The target was a glutaredoxin domain-containing protein from Negativicutes: MKKITVLYMDGCPYCRNAARAMDELEKAYSAYEAVPVEWIEETREGEKAQAFAKEYYYVPSMFVDGAKLYEAKPGESYEECKRCVEAVFQAAVD

The starting binder was an antibody Fv: VH: QVQLQQSGPRLVRPSQTLSLTCAISGDSVTGSYVAWSWIRQSPSRGLEWLGRTIYRMIWKDDYAVSVKSRITVNPDTSRNQFTLQLNSVTPEDTALYYCAREPQPDGNYTFYFDYWGQGTLVTVSS VL: QSALTQPASVSGSPGQSITISCTGTSSDEGGMDLVSWYQQHPDKAPKVLLYEASKRPSGVSSRFSGSKSGNTASLTISGLQAEDQADYHCSSVTSSLLVVFGGGTKLTVL

The site centred on target Tyr57 and Tyr58, flanked by a patch running from Glu42 to Tyr56, partly helical, and by loops carrying Met9 and Pro74. Antibody residues are always marked heavy or light here, and unmarked ones are the target's. Numbering runs sequentially along each chain and follows no antibody scheme. All structures and binding outcomes came from computation, and none was measured.

Round 1 changed heavy Met57 to Gly, heavy Lys60 to Ala and heavy Gly107 to Ser. In CDR-H2, the methionine had lain against Glu42, Ala49, Gln50, Ala53 and Tyr56, and the lysine had hydrogen-bonded to the backbone of Ala53 and Tyr56. The CDR-H3 glycine had grazed Met9. The edits were predicted to diminish binding greatly. No reliable pose emerged, plausibly because two anchoring side chains had gone at once.

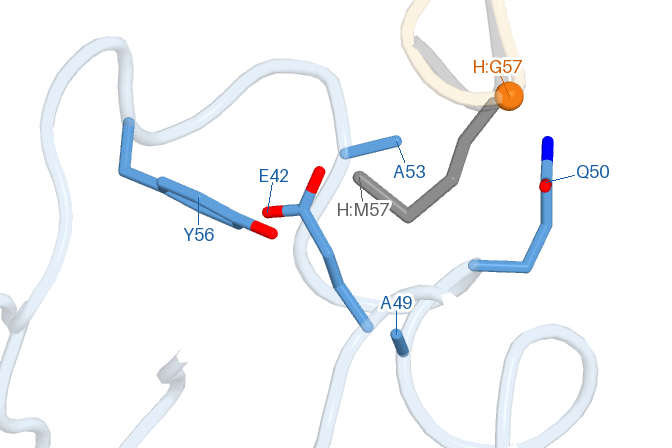
Heavy Met57 to Gly, overlaid on the earlier pose, with the old side chain gray, the new residue orange and target Glu42, Ala49, Gln50, Ala53 and Tyr56 blue. In every panel, a dashed line is a polar contact in that particular model; a bond that most other predictions lack is treated as absent in the text.

Round 2 took heavy Met57 to Thr, along with heavy Arg52 to Ser and heavy Asn108 to Val, two residues that had brushed Tyr57 and Cys12, respectively. Predicted binding was essentially unchanged, and the start remained the incumbent. Threonine kept only Gln50 and Ala53, and heavy Asp62 lost its hydrogen bond to Tyr57, but the valine's packing on Pro13 may have helped compensate.

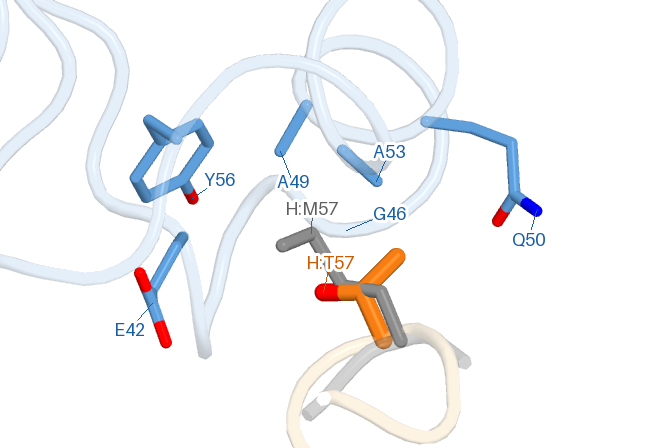
Heavy Met57 to Thr beside target Gln50 and Ala53.

In round 3, heavy Tyr33 went to Gln, heavy Met57 to Lys and heavy Asn108 to Phe. The CDR-H1 tyrosine had rested on Met9 and hydrogen-bonded to Thr43. Modelled binding diminished sharply, with no dependable pose. Losing the ring, or putting a charge beside the helix's alanines, could have been responsible.

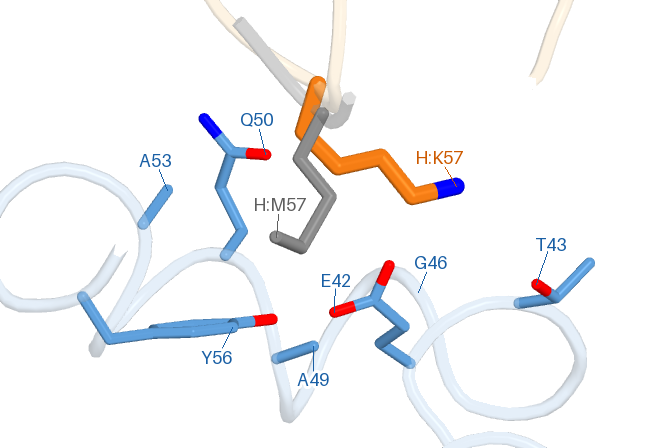
Heavy Met57 to Lys near target Glu42, Ala49 and Ala53.

Round 4 paired heavy Arg56 to Val with light Leu34 to Val. The CDR-H2 arginine had formed a salt bridge with Glu42 and a hydrogen bond to the Tyr57 backbone, while the CDR-L1 leucine had leaned on Pro74. The pair was predicted to diminish binding severely. The complex could not be placed confidently, perhaps because valine could supply neither polar interaction.

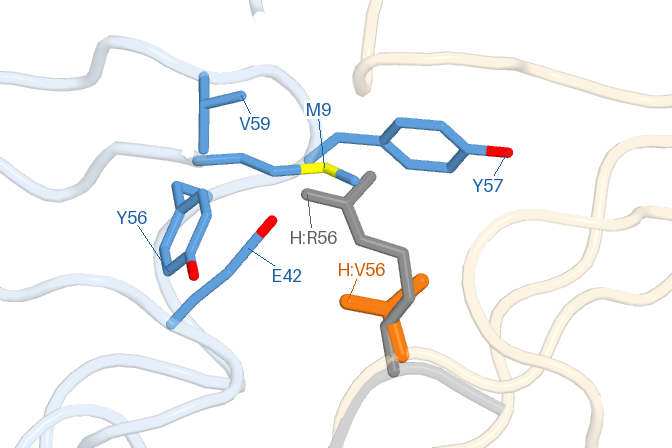
Heavy Arg56 to Val with target Glu42 and Tyr57.

Round 5 combined heavy Arg56 to Tyr with heavy Asp106 to Leu, at a CDR-H3 position that had skimmed Gly11 and Cys12. Predicted binding fell far below the incumbent's, and the pose was uncertain. Tyrosine's hydroxyl was probably no substitute for a positive charge facing Glu42.

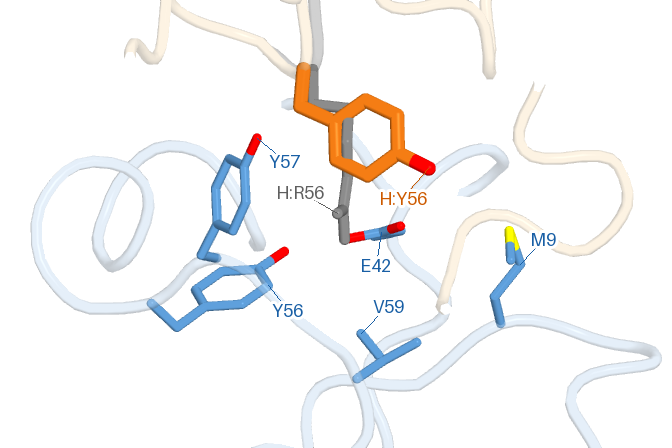
Heavy Arg56 to Tyr among target Met9, Glu42 and Tyr57.

Round 6 changed heavy Lys60, the donor to the target backbone, to Trp, and heavy Gly107, near Met9, to Ile. This was predicted to diminish binding greatly. No clear pose remained, and either bulky replacement might have crowded the interface.

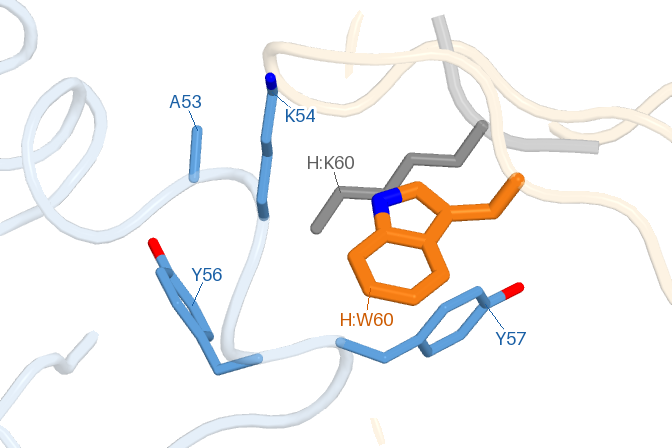
Heavy Lys60 to Trp near target Ala53 and Tyr56.

Round 7 tried heavy Arg56 to Pro and light Leu34 to Tyr, altering the partners of Glu42 and Pro74. Computed binding diminished steeply, without a trustworthy pose. Proline removed the charge and may also have distorted CDR-H2.

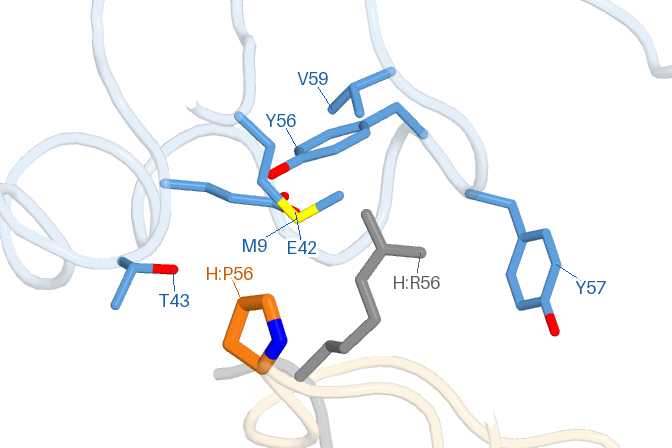
Heavy Arg56 to Pro opposite target Glu42 and Tyr57.

Round 8 changed heavy Met57 to Leu on the helical patch, heavy Gly107 to Ser near Met9, and light Gly31, a CDR-L1 residue without a steady contact, to Leu. The set was predicted to boost binding and became the incumbent. Heavy Leu57 packed against Glu42, Ala49 and Ala53 and made a backbone hydrogen bond to Gln50. Light Leu31 and light Leu97 reached Pro74, and heavy Tyr109 met Tyr14. Added nonpolar packing was the likely benefit, though no single edit could be credited.

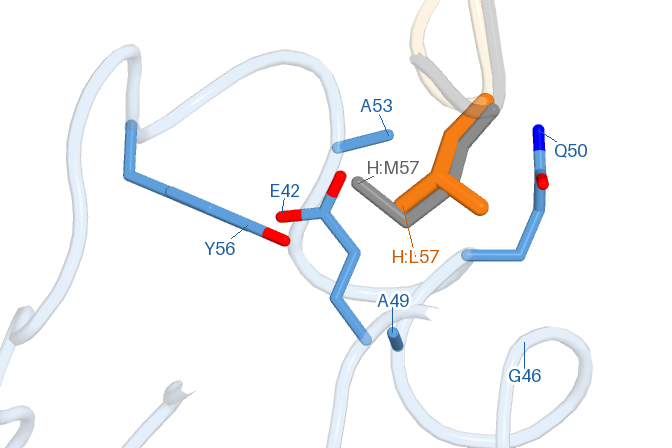
Heavy Met57 to Leu with target Glu42, Ala49, Gln50 and Ala53.

Round 9 made heavy Ile58 to Arg, light Gly30 to Asp and light Ala53 to Val. The isoleucine had covered target Ala53 and Lys54, the glycine had grazed Gly75, and the CDR-L2 alanine had had no regular partner. Predicted binding diminished drastically. The pose was unresolved, but an arginine next to Lys54 could have been repelled.

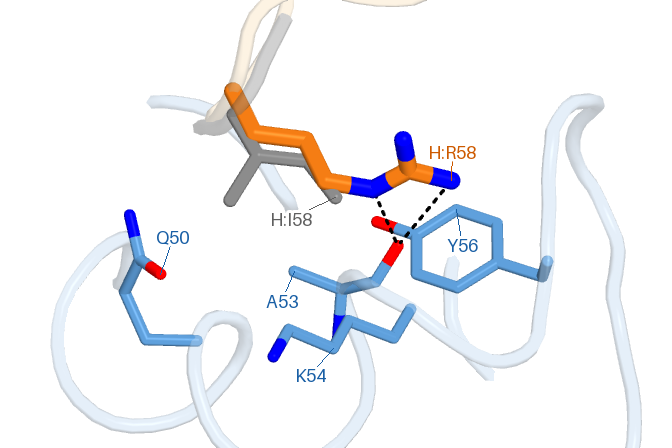
Heavy Ile58 to Arg beside target Ala53 and Lys54.

Round 10 returned heavy Ser107, which had held no lasting contact, to Gly, and changed light Leu97, lying on Tyr58 and Pro74 from CDR-L3, to Asn. These edits were predicted to boost binding and were carried forward. Glycine lightly touched Met9, Cys12 and Val59, while asparagine retained only Tyr58. CDR-H3 may have settled closer, although the contacts offered little explanation.

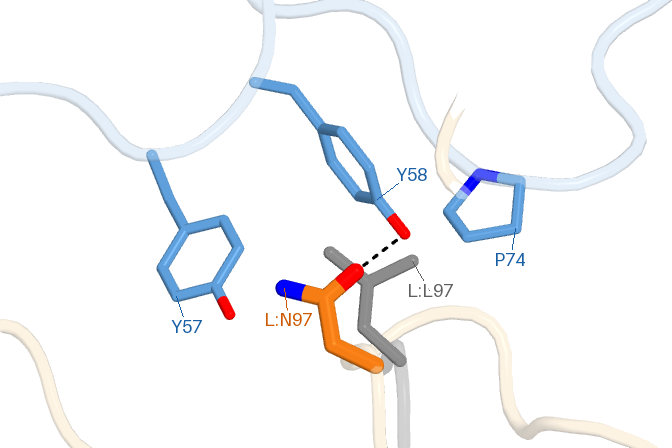
Light Leu97 to Asn near target Tyr58 and Pro74.

Round 11 took heavy Asn108, by then against Pro13, to Gln, and light Asn97, against Tyr58, to Gly. A predicted boost in binding made this the new incumbent. Both new residues touched the target only faintly, but light Ser96 gained a backbone hydrogen bond to Tyr58 and light Leu31 extended onto Gly75. Removing a side chain perhaps let the light-chain loops seat better.

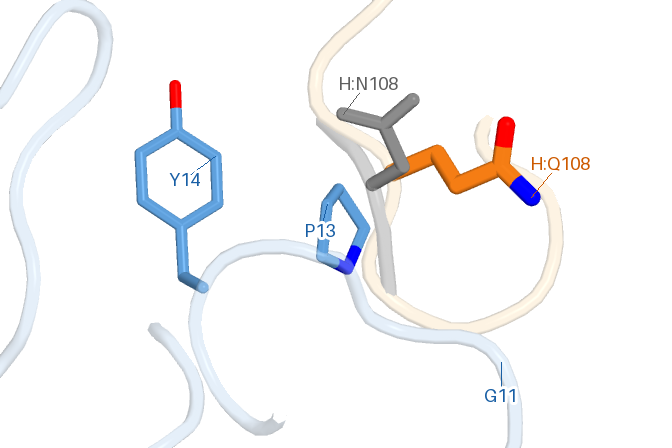
Heavy Asn108 to Gln with target Gly11, Pro13 and Tyr14.

Round 12 changed heavy Gln104 to Phe, heavy Asp106 to Ser and light Leu31 to Gly. The glutamine had lacked a steady partner, the aspartate had skirted Met9 through Cys12, and the leucine had covered Pro74 and Gly75. Binding was predicted to diminish. Phenylalanine grazed Met9 and serine packed on Gly11, apparently too little to offset the lost leucine contacts.

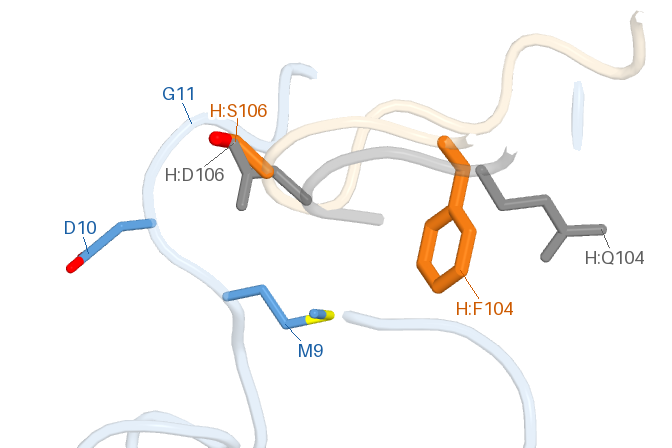
Heavy Asp106 to Ser and heavy Gln104 to Phe beside target Met9, Asp10 and Gly11.

Round 13 tried heavy Leu57 to Tyr, heavy Asp106 to Arg and light Gly30 to Asp. The leucine had nestled among Glu42, Gly46, Ala49, Gln50 and Ala53, while the other two had made glancing contacts. Modelled binding diminished greatly. Arginine met Met9, aspartate met Gly75, and tyrosine hydrogen-bonded to the Glu42 backbone. The ring left both alanines, however, suggesting a poorer fit to the helix.

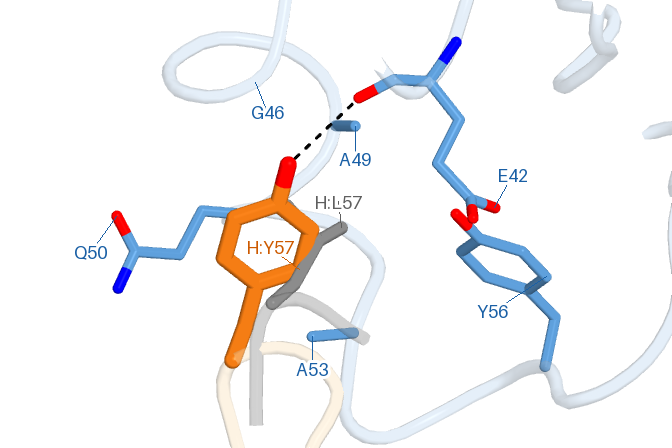
Heavy Leu57 to Tyr with target Glu42, Gly46 and Gln50.

Round 14 changed heavy Arg56, then engaging Met9 as well as Glu42 and Tyr57, to Leu, and light Leu34, on Pro74, to Phe. The pair was predicted to diminish binding sharply. Phenylalanine kept Pro74, but the new leucine merely brushed Tyr57, and neighbouring heavy Leu57 lost Glu42 and Gln50. The arginine thus seemed to position its loop as well as pair with the acid.

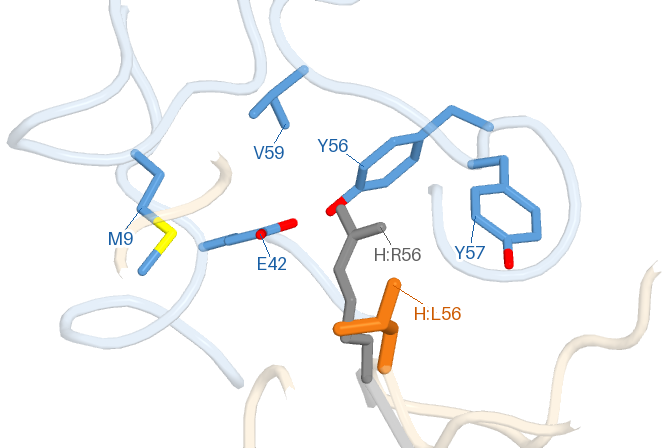
Heavy Arg56 to Leu near target Met9, Glu42 and Tyr57.

Round 15 combined heavy Ile54 to Met, at the edge of target Tyr57, with heavy Leu57 to Tyr on the helical patch. Predicted binding was much diminished. Methionine packed on target Tyr57, but the new tyrosine again gave up Ala49 and Ala53, and heavy Tyr33 traded its hydrogen bond to Thr43 for simple contact. The new ring was the likelier cause.

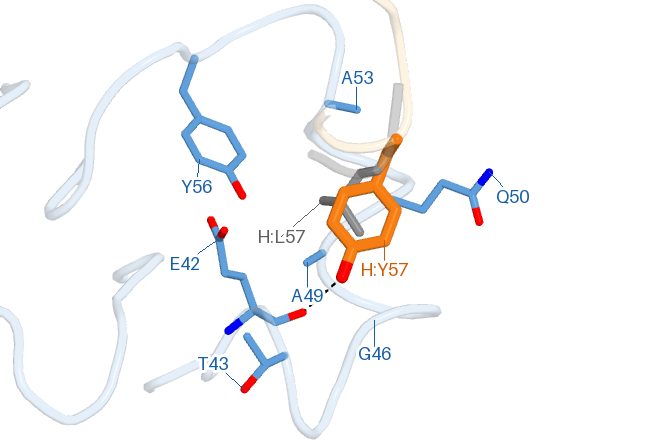
Heavy Leu57 to Tyr among target Glu42, Thr43, Ala49 and Ala53.

Round 16 changed heavy Leu57 to Phe and light Leu34 to Asp, replacing the leucines on the helix and on Pro74. The edits were predicted to diminish binding severely, and no convincing pose formed. An oversized ring or a charge against proline could each have contributed.

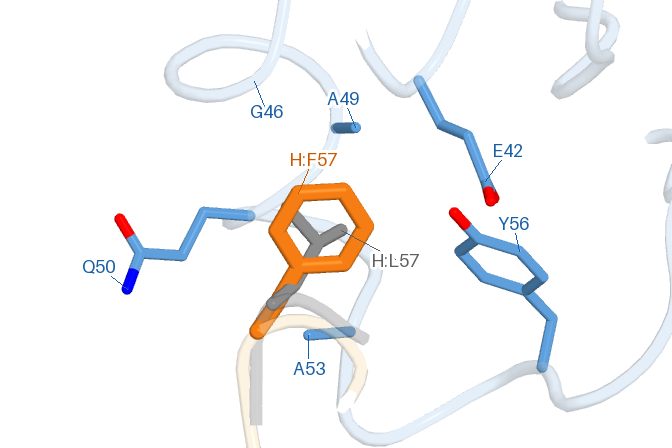
Heavy Leu57 to Phe beside target Gly46, Ala49 and Ala53.

The best design was the round 11 variant, predicted to bind far better than the start. It carried heavy Met57 to Leu, heavy Asn108 to Gln, light Gly31 to Leu and light Leu97 to Gly: VH: QVQLQQSGPRLVRPSQTLSLTCAISGDSVTGSYVAWSWIRQSPSRGLEWLGRTIYRLIWKDDYAVSVKSRITVNPDTSRNQFTLQLNSVTPEDTALYYCAREPQPDGQYTFYFDYWGQGTLVTVSS VL: QSALTQPASVSGSPGQSITISCTGTSSDEGLMDLVSWYQQHPDKAPKVLLYEASKRPSGVSSRFSGSKSGNTASLTISGLQAEDQADYHCSSVTSSGLVVFGGGTKLTVL

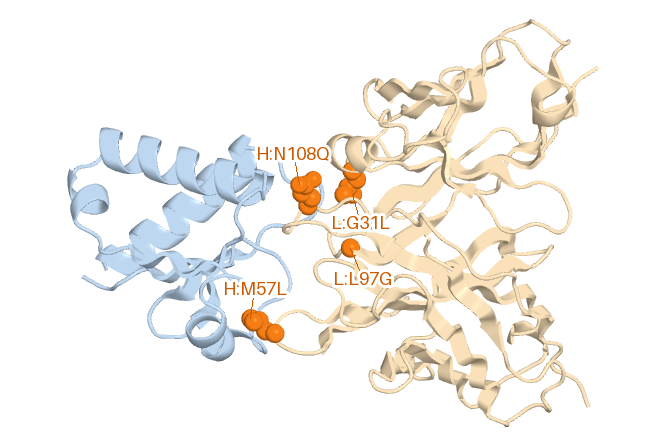
The final complex, with the target pale blue, the binder pale orange and side chains differing from the start as orange spheres.

Because edits always came in groups, each positional preference remained an inference. The predictions favored an interface carried by CDR-H2, with heavy Arg56 pairing with Glu42, a medium aliphatic side chain such as heavy Leu57 on the helix, heavy Ile58 beside it and heavy Lys60 bonding to the target backbone. Aromatic heavy Tyr33, heavy Tyr109 and heavy Phe111 supplied further packing. Light Leu31 and light Leu34 were favored around Pro74, as was glycine at heavy 107 and light 97. The predictions went against variants that replaced heavy Arg56 or heavy Lys60, put glycine, lysine or an aromatic ring at heavy 57, or placed a charge at heavy 58, light 30 or light 34.